The binder, an antibody Fv, covers a patch formed by two helices and their neighbouring loops on a DUF488 domain-containing protein from Ktedonobacterales. The target sequence may represent just one domain of that protein. All structures are modelled, and every effect on binding is a prediction drawn from them, not a measurement.

Target sequence: MSGRVYLLGYAAPGAAGQLEQWMADTSVVLVDIRLAARSRWMREWNKGWLVKRWGDRYVHESRLGNVNYQDRRQPIAICDLPGGLAVVTDLLSQDRSVVLLCACADESLCHRRVVAEALASLET

Starting design: VH: DVQLVESGGGLVQPGGSRKLSCAASGFTFSNYNMHWVRQAPEMGLEWVAYISSDGKHTYYGDTVKGRFTISRDNPKNTLFLQMTSLRSEDTAMYYCARTRGEPGKNGWRIDYWGQGTSVTVSS VL: NIMLTQSPSSLAVSAGERVTMSCKSTQSLLLKLLKQNPLAWYQQKPGQSPKLLIYWASTRASGVPDRFTGSGSGTDFTLTINSVQPEDLAVYYCHQYLVSYTFGGGTKLEIK

The predicted pose of the binder on its target:
Amino acid sequence: MSGRVYLLGYAAPGAAGQLEQWMADTSVVLVDIRLAARSRWMREWNKGWLVKRWGDRYVHESRLGNVNYQDRRQPIAICDLPGGLAVVTDLLSQDRSVVLLCACADESLCHRRVVAEALASLET
Amino acid sequence: DVQLVESGGGLVQPGGSRKLSCAASGFTFSNYNMHWVRQAPEMGLEWVAYISSDGKHTYYGDTVKGRFTISRDNPKNTLFLQMTSLRSEDTAMYYCARTRGEPGKNGWRIDYWGQGTSVTVSS
Amino acid sequence: NIMLTQSPSSLAVSAGERVTMSCKSTQSLLLKLLKQNPLAWYQQKPGQSPKLLIYWASTRASGVPDRFTGSGSGTDFTLTINSVQPEDLAVYYCHQYLVSYTFGGGTKLEIK
Repeated sequence: MSGRVYLLGYAAPGAAGQLEQWMADTSVVLVDIRLAARSRWMREWNKGWLVKRWGDRYVHESRLGNVNYQDRRQPIAICDLPGGLAVVTDLLSQDRSVVLLCACADESLCHRRVVAEALASLET
Repeated sequence: DVQLVESGGGLVQPGGSRKLSCAASGFTFSNYNMHWVRQAPEMGLEWVAYISSDGKHTYYGDTVKGRFTISRDNPKNTLFLQMTSLRSEDTAMYYCARTRGEPGKNGWRIDYWGQGTSVTVSS
Repeated sequence: NIMLTQSPSSLAVSAGERVTMSCKSTQSLLLKLLKQNPLAWYQQKPGQSPKLLIYWASTRASGVPDRFTGSGSGTDFTLTINSVQPEDLAVYYCHQYLVSYTFGGGTKLEIK
């Protein structure tokens, strides 16, 4: 697999600019791994806006979402990691790169790290 | 009582087609992702196909991709495997199996298997 | 894809003996943030479908006797039966559910 995996939390400073830079390569797909593809305060990160901006280069994969996203006291629990990863691995096998989108500013505490770690296991 | 009962197996000639069914009872079928797993005579287990609980996502093992189609009818609590272009190496016991697909539960593992239905591909 | 290699392919022991069998993965199964290994062990008795014994590498499924113990992490996993009973005659399969759903080749346990 030659495609790259990028990680993006939209609450991080400069997230919109970083996304535009990555998506300038037309082979890149935005894979939204939020359980619910909505932001209360930042409407440009709602599914409807992302579909309008990116069309079929936007995919919402809720099976890769953290089912406990509304209660930070609960551990990260991915809905269906092996089932949801198949979408990502299929894109990578077609020489496409992916941006894994979630909300969190801090990557080290976000479920996108779990997804990225699982994908890295396939590369070695 | 959880039950998964497969049917539709039998003898088929090479190049033929066969549709397997799996009747589910004793649980809320639409909350579960479903699988087909096969076992050739005196051999190990081989995963064949996955379908998500809502039926929107399907994946296949490399040996069957393009020839087999998994589907489900949630109102009827039934899982299907449509097999085409059958080969002798498809001869196996075919099991349906479930994983939990509902949010809030870690259900990535197969937690229950049916009894299996046998498919023999021979001339 | 992640391949699982089980060893030995078969073994025979007397009832009451301790049995250890191995499952090795070509890739690490450890999800470090979750501190979990998505690896399961299944028992298949002659003429029966597989039955879940162990999941998350070391968690015993409901109704499974205490003599069955799973251990290991990353790439190396072990199933141990502390005092083998005659009804433990079976093939044991490891299974990874991190990506692509693969099974090991099985270890056949026979009772002398």

Residues are numbered sequentially along each chain. The starting design serves as the current lead until a variant outranks it.

## Variant 1: heavy-chain W108D

With heavy-chain W108D in CDR-H3, predicted binding is far weaker. The tryptophan lies against target I78, L81 and P82 and hydrogen-bonds to the backbone of I78. With aspartate, the complex cannot be modelled reliably. A small, charged side chain is probably a poor substitute on this nonpolar surface, and the mutation is dropped.

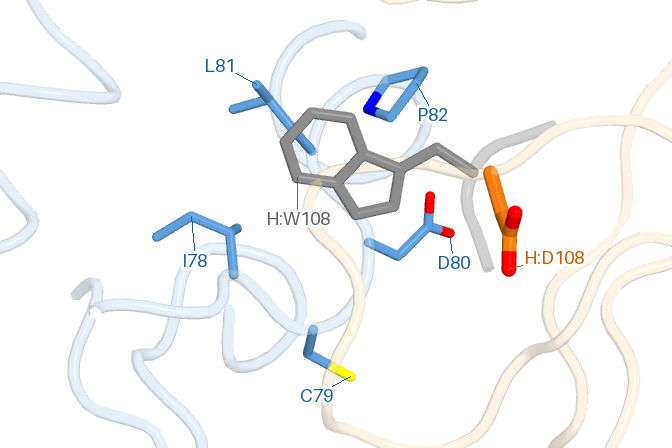
Heavy-chain W108D beside target I78, L81 and P82, with the old side chain gray, the new one orange and target residues blue. These views use one predicted model apiece and draw its polar contacts as dashes; the text counts only contacts that most of the models share.

## Variant 2: light-chain L31Y

Light-chain L31Y, in CDR-L1, ranks far lower and is not kept. Leucine rests on target V114 and A118, whereas tyrosine meets L81 and V114, and the binder shifts position. Some contacts form elsewhere, but the hydrogen bonds from heavy-chain W108 to target I78 and from light-chain K32 to target E117 are lost. The ring may be too bulky for this site.

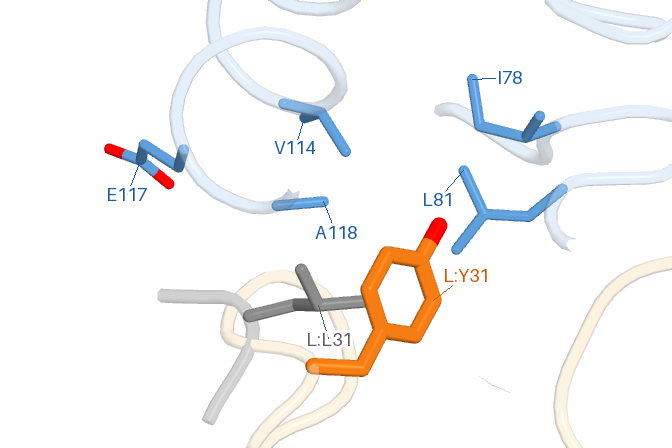
Light-chain L31Y with target L81, V114 and A118.

## Variant 3: heavy-chain R109Q

Computed binding goes up with heavy-chain R109Q, which removes a positive charge from CDR-H3. Neither side chain makes lasting contact with the target, and light-chain L33 and V99 lose their packing against target I76 and L85, respectively. The contacts do not explain the gain. This variant becomes the current lead.

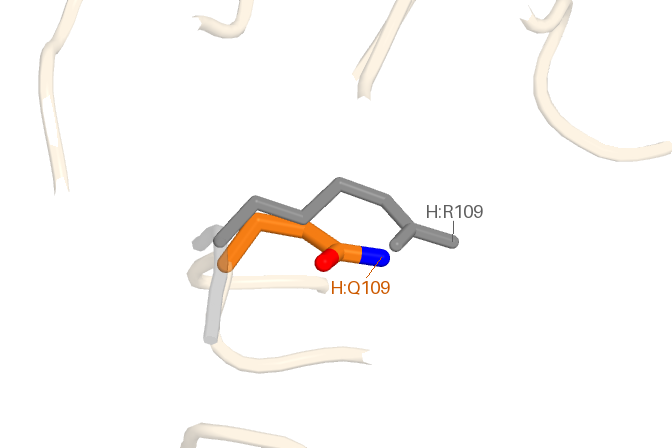
Heavy-chain R109Q, with no target residue near enough to draw.

## Variant 4: heavy-chain Y50E; light-chain K32R, V99Y, S100L

Heavy-chain Y50E with light-chain K32R, V99Y and S100L comes out about level in the prediction. In CDR-H2, Y50E trades hydrogen bonds to target R63 and D80 for a negative charge close to D80. On the light chain, R32 adds a salt bridge to target E117. Y99 extends beyond target L122 to L85, A86 and T89, and L100 forms a backbone hydrogen bond with target P82. These additions may offset the repulsion, but no effect is isolated. None of the mutations is retained.

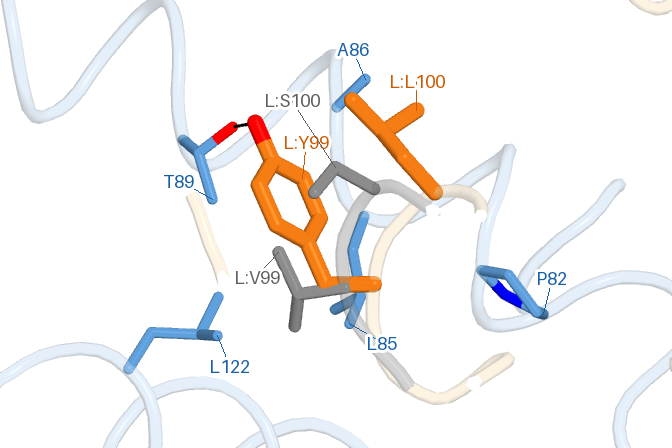
Light-chain V99Y and S100L with target P82, L85, A86, T89 and L122.

## Variant 5: heavy-chain P103D

Heavy-chain P103D is superior by the score and joins R109Q in the current lead. This CDR-H3 position has no consistent target contact as either proline or aspartate, although light-chain L33 regains target I76. A change in loop flexibility or charge could be responsible, but the contacts leave the cause open.

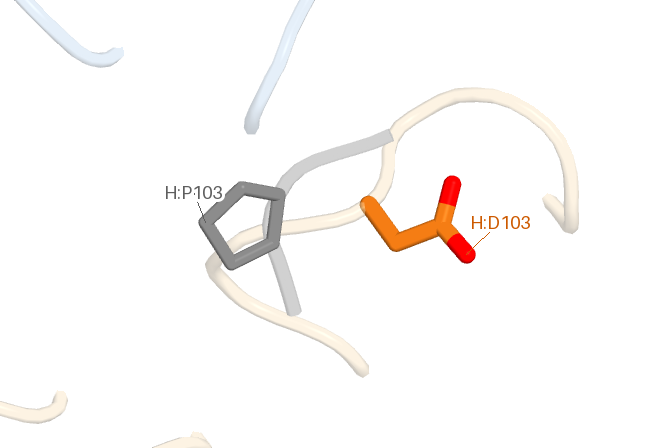
Heavy-chain P103D, with no target residue within drawing range.

## Variant 6: heavy-chain G104V; light-chain L31N, K32R, L33E

Combining heavy-chain G104V with light-chain L31N, K32R and L33E makes predicted binding much weaker. The new CDR-H3 valine meets target A77. Light-chain N31 hydrogen-bonds to the backbone of target V114 but gives up L81 and A118, and E33 exchanges target I76 for R113. Light-chain R32 forms a salt bridge with target E117 while losing its backbone hydrogen bond there. Placing polar residues on a nonpolar patch is a plausible cost, though no single mutation can be blamed. The set is discarded.

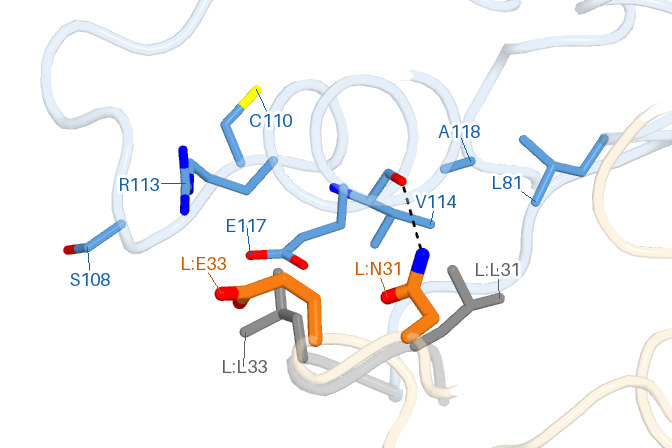
Light-chain L33E and L31N with target L81, R113, V114 and A118.

## Variant 7: heavy-chain Y59G, K105M; light-chain L33Y, Y101F

The variant carrying heavy-chain Y59G and K105M with light-chain L33Y and Y101F falls far behind in the prediction. In the current lead, heavy-chain Y59 hydrogen-bonds to target R63 and G83, while K105 only grazes the target. Light-chain L33 covers target I76 and V114, and Y101 covers P82. No dependable model of the mutated complex emerges, so the loss cannot be traced to any one change. The current lead stands.

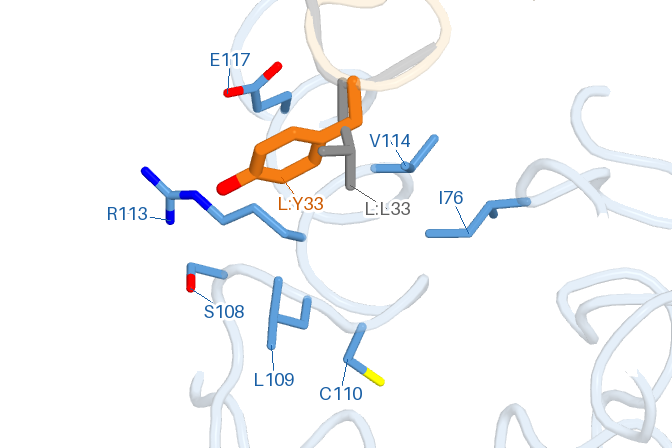
Light-chain L33Y with target I76, R113, V114 and E117.

## Variant 8: light-chain L33P

For light-chain L33P, computed binding goes down. Leucine spans target I76 and V114, whereas proline lies against R113, V114 and E117. Light-chain S28 gains a backbone hydrogen bond to target S121, but K32 loses its own to E117. Proline's shorter reach and constrained backbone may disturb how CDR-L1 sits on the helix, and leucine stays.

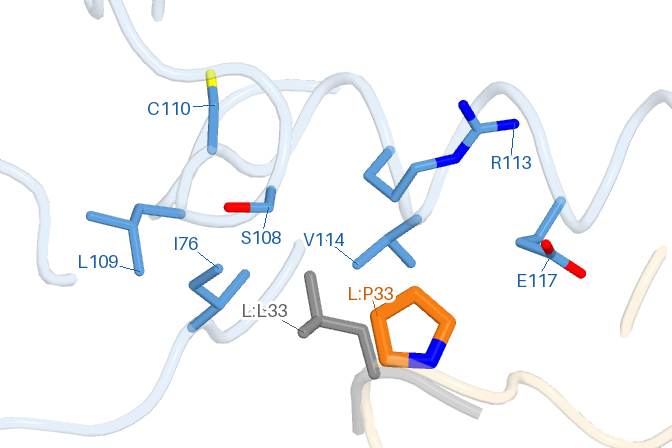
Light-chain L33P with target I76, R113, V114 and E117.

## Variant 9: heavy-chain W108F

Heavy-chain W108F ranks lower than the current lead. Phenylalanine preserves the packing against target I78, D80, L81 and P82, but it lacks the indole NH, and the hydrogen bonds to the backbone of I78 and C79 disappear. Alongside the larger drop with aspartate, this suggests that both the aromatic surface and the hydrogen-bond donor contribute. Tryptophan is retained.

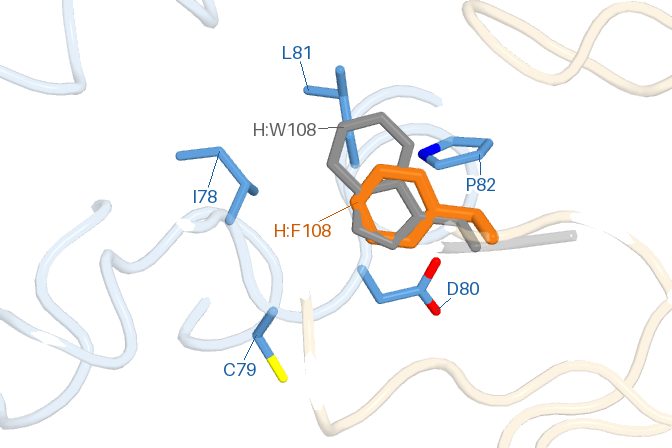
Heavy-chain W108F beside the target stretch from I78 to P82.

## Variant 10: light-chain Y101G

Light-chain Y101G, in CDR-L3, is greatly inferior by the score and is set aside. Tyrosine packs against target P82, a contact glycine cannot maintain. Despite new contacts elsewhere, heavy-chain N33 loses its hydrogen bond to target D80, and heavy-chain Y50 loses its bond to R63. The ring probably supports the neighbouring heavy-chain contacts as well as covering the proline.

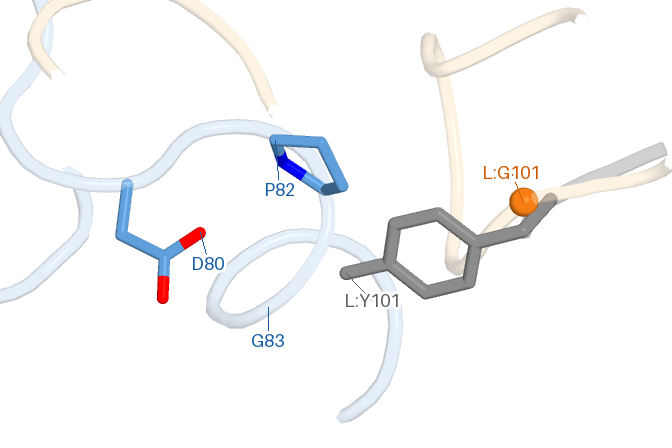
Light-chain Y101G with target D80, P82 and G83.

## Variant 11: heavy-chain H57E

Predicted binding is much weaker with heavy-chain H57E in CDR-H2. Both histidine and glutamate lie against target R63, but glutamate brings a negative charge close to target E61. Repulsion there likely outweighs any attraction to the arginine. The current lead keeps histidine.

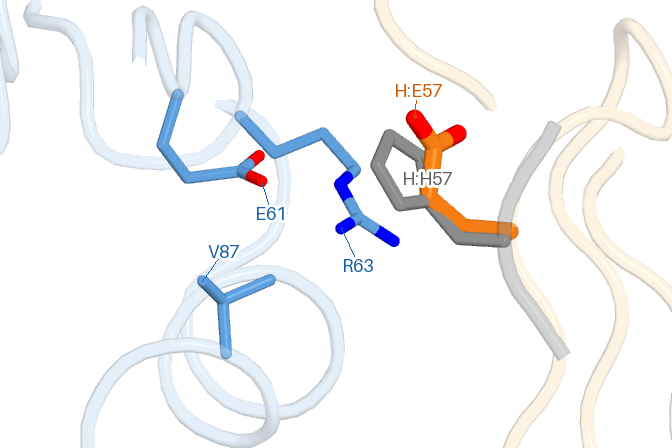
Heavy-chain H57E with target E61, R63 and V87.

## Variant 12: heavy-chain Y32H, R100N; light-chain Q27V, V99A

Together, heavy-chain Y32H and R100N and light-chain Q27V and V99A come out ahead in the prediction, and all enter the current lead. Heavy-chain position 32, in CDR-H1, makes no stable target contact before or after, and R100N removes a marginal one with target C79. Light-chain position 27 continues to brush target S121 and T124, and A99 keeps valine's contact with target L122. Light-chain framework residue I2 now also reaches L122, while L31 loses target V114. These small rearrangements do not clearly account for the gain.

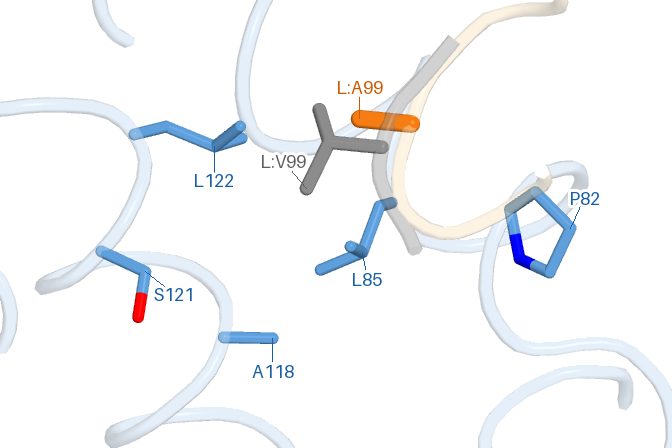
Light-chain V99A with target L85, A118, S121 and L122.

## Variant 13: heavy-chain H32Y

Restoring tyrosine through heavy-chain H32Y leaves computed binding essentially unchanged. Neither residue engages the target steadily, so the preceding gain probably arises among the other mutations in that set. Histidine remains in the current lead.

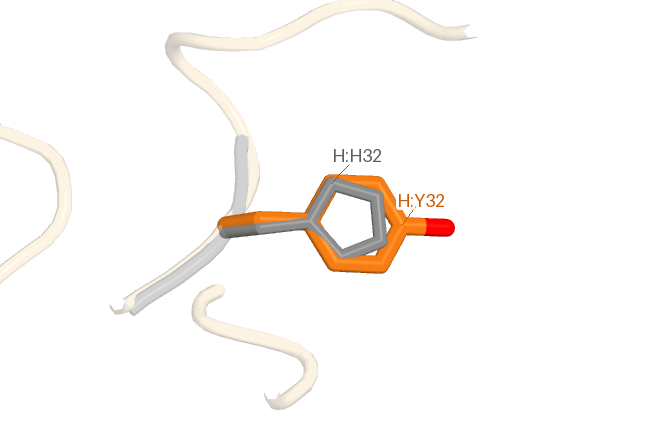
Heavy-chain H32Y, with no target residue close enough to show.

## Variant 14: heavy-chain Y59V

Heavy-chain Y59V ranks about the same and is not adopted. Valine keeps the contact with target A86 but loses tyrosine's packing on G83 and its hydrogen bonds to R63 and the G83 backbone. Those bonds therefore appear dispensable here. Glycine at this position appears only alongside other mutations, so its own effect remains unknown.

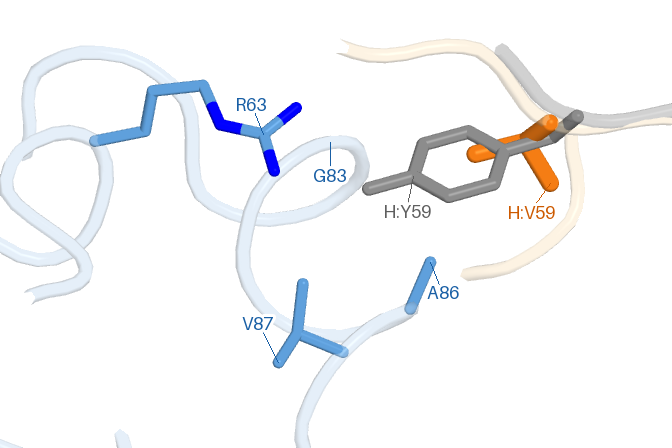
Heavy-chain Y59V with target R63, G83 and A86.

## Variant 15: light-chain A99L

Light-chain A99L is on a par with the current lead by the score, and alanine stays. Leucine adds target L85, A86 and T89 to the existing L122 contact, while heavy-chain Y50 and W108 lose packing on target G83 and D80, respectively. The extra coverage brings no net advantage, possibly because these changes cancel.

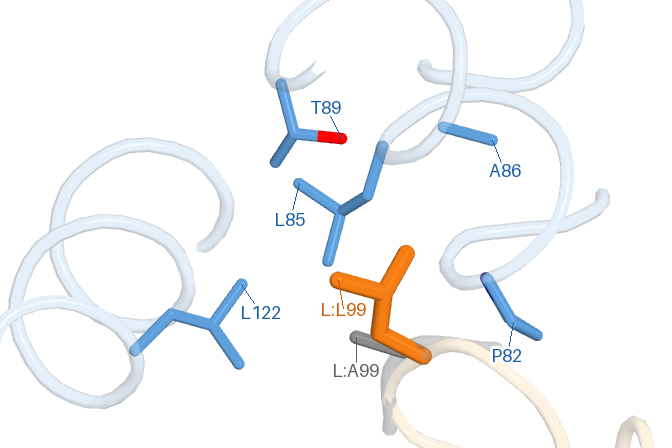
Light-chain A99L with target L85, A86, T89 and L122.

## The resulting design

The best design overall is variant 12, which carries heavy-chain Y32H, R100N, P103D and R109Q and light-chain Q27V and V99A. It ranks far higher than the starting design, and its interface is modelled with confidence.

Final sequence: VH: DVQLVESGGGLVQPGGSRKLSCAASGFTFSNHNMHWVRQAPEMGLEWVAYISSDGKHTYYGDTVKGRFTISRDNPKNTLFLQMTSLRSEDTAMYYCARTNGEDGKNGWQIDYWGQGTSVTVSS VL: NIMLTQSPSSLAVSAGERVTMSCKSTVSLLLKLLKQNPLAWYQQKPGQSPKLLIYWASTRASGVPDRFTGSGSGTDFTLTINSVQPEDLAVYYCHQYLASYTFGGGTKLEIK

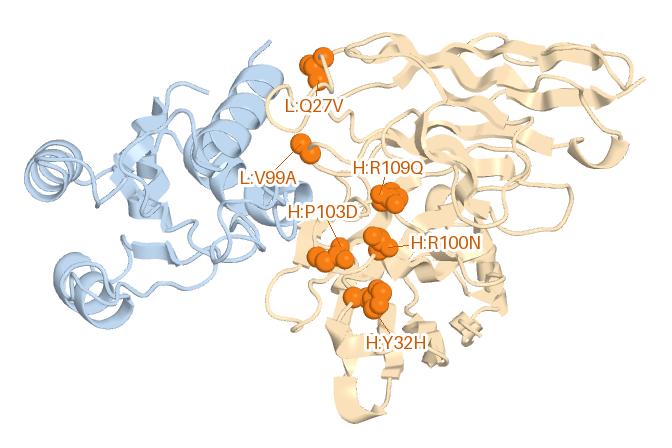
The final complex, with the target pale blue, the binder pale orange and side chains that differ from the start as orange spheres.

## What the predictions favor

The predictions favor tryptophan at heavy-chain 108, covering target I78, L81 and P82 while bonding to the backbone, and tyrosine at light-chain 101 against target P82. They favor leucines at light-chain 31 and 33 along the helix bearing target V114 and A118, with light-chain K32 bonded through its backbone to target E117. Heavy-chain N33, Y50 and H57 supply hydrogen bonds to target D80 and R63, though only H57 is tested alone. Heavy-chain 59 and light-chain 99 tolerate side chains of different sizes.

Each step that improves the ranking makes CDR-H3 less positive at a position with little or no target contact, although charge is not established as the cause. The models argue against an acid near target E61, a bulky ring at light-chain 31, proline at light-chain 33, and stripping the aromatic side chain from heavy-chain 108 or light-chain 101.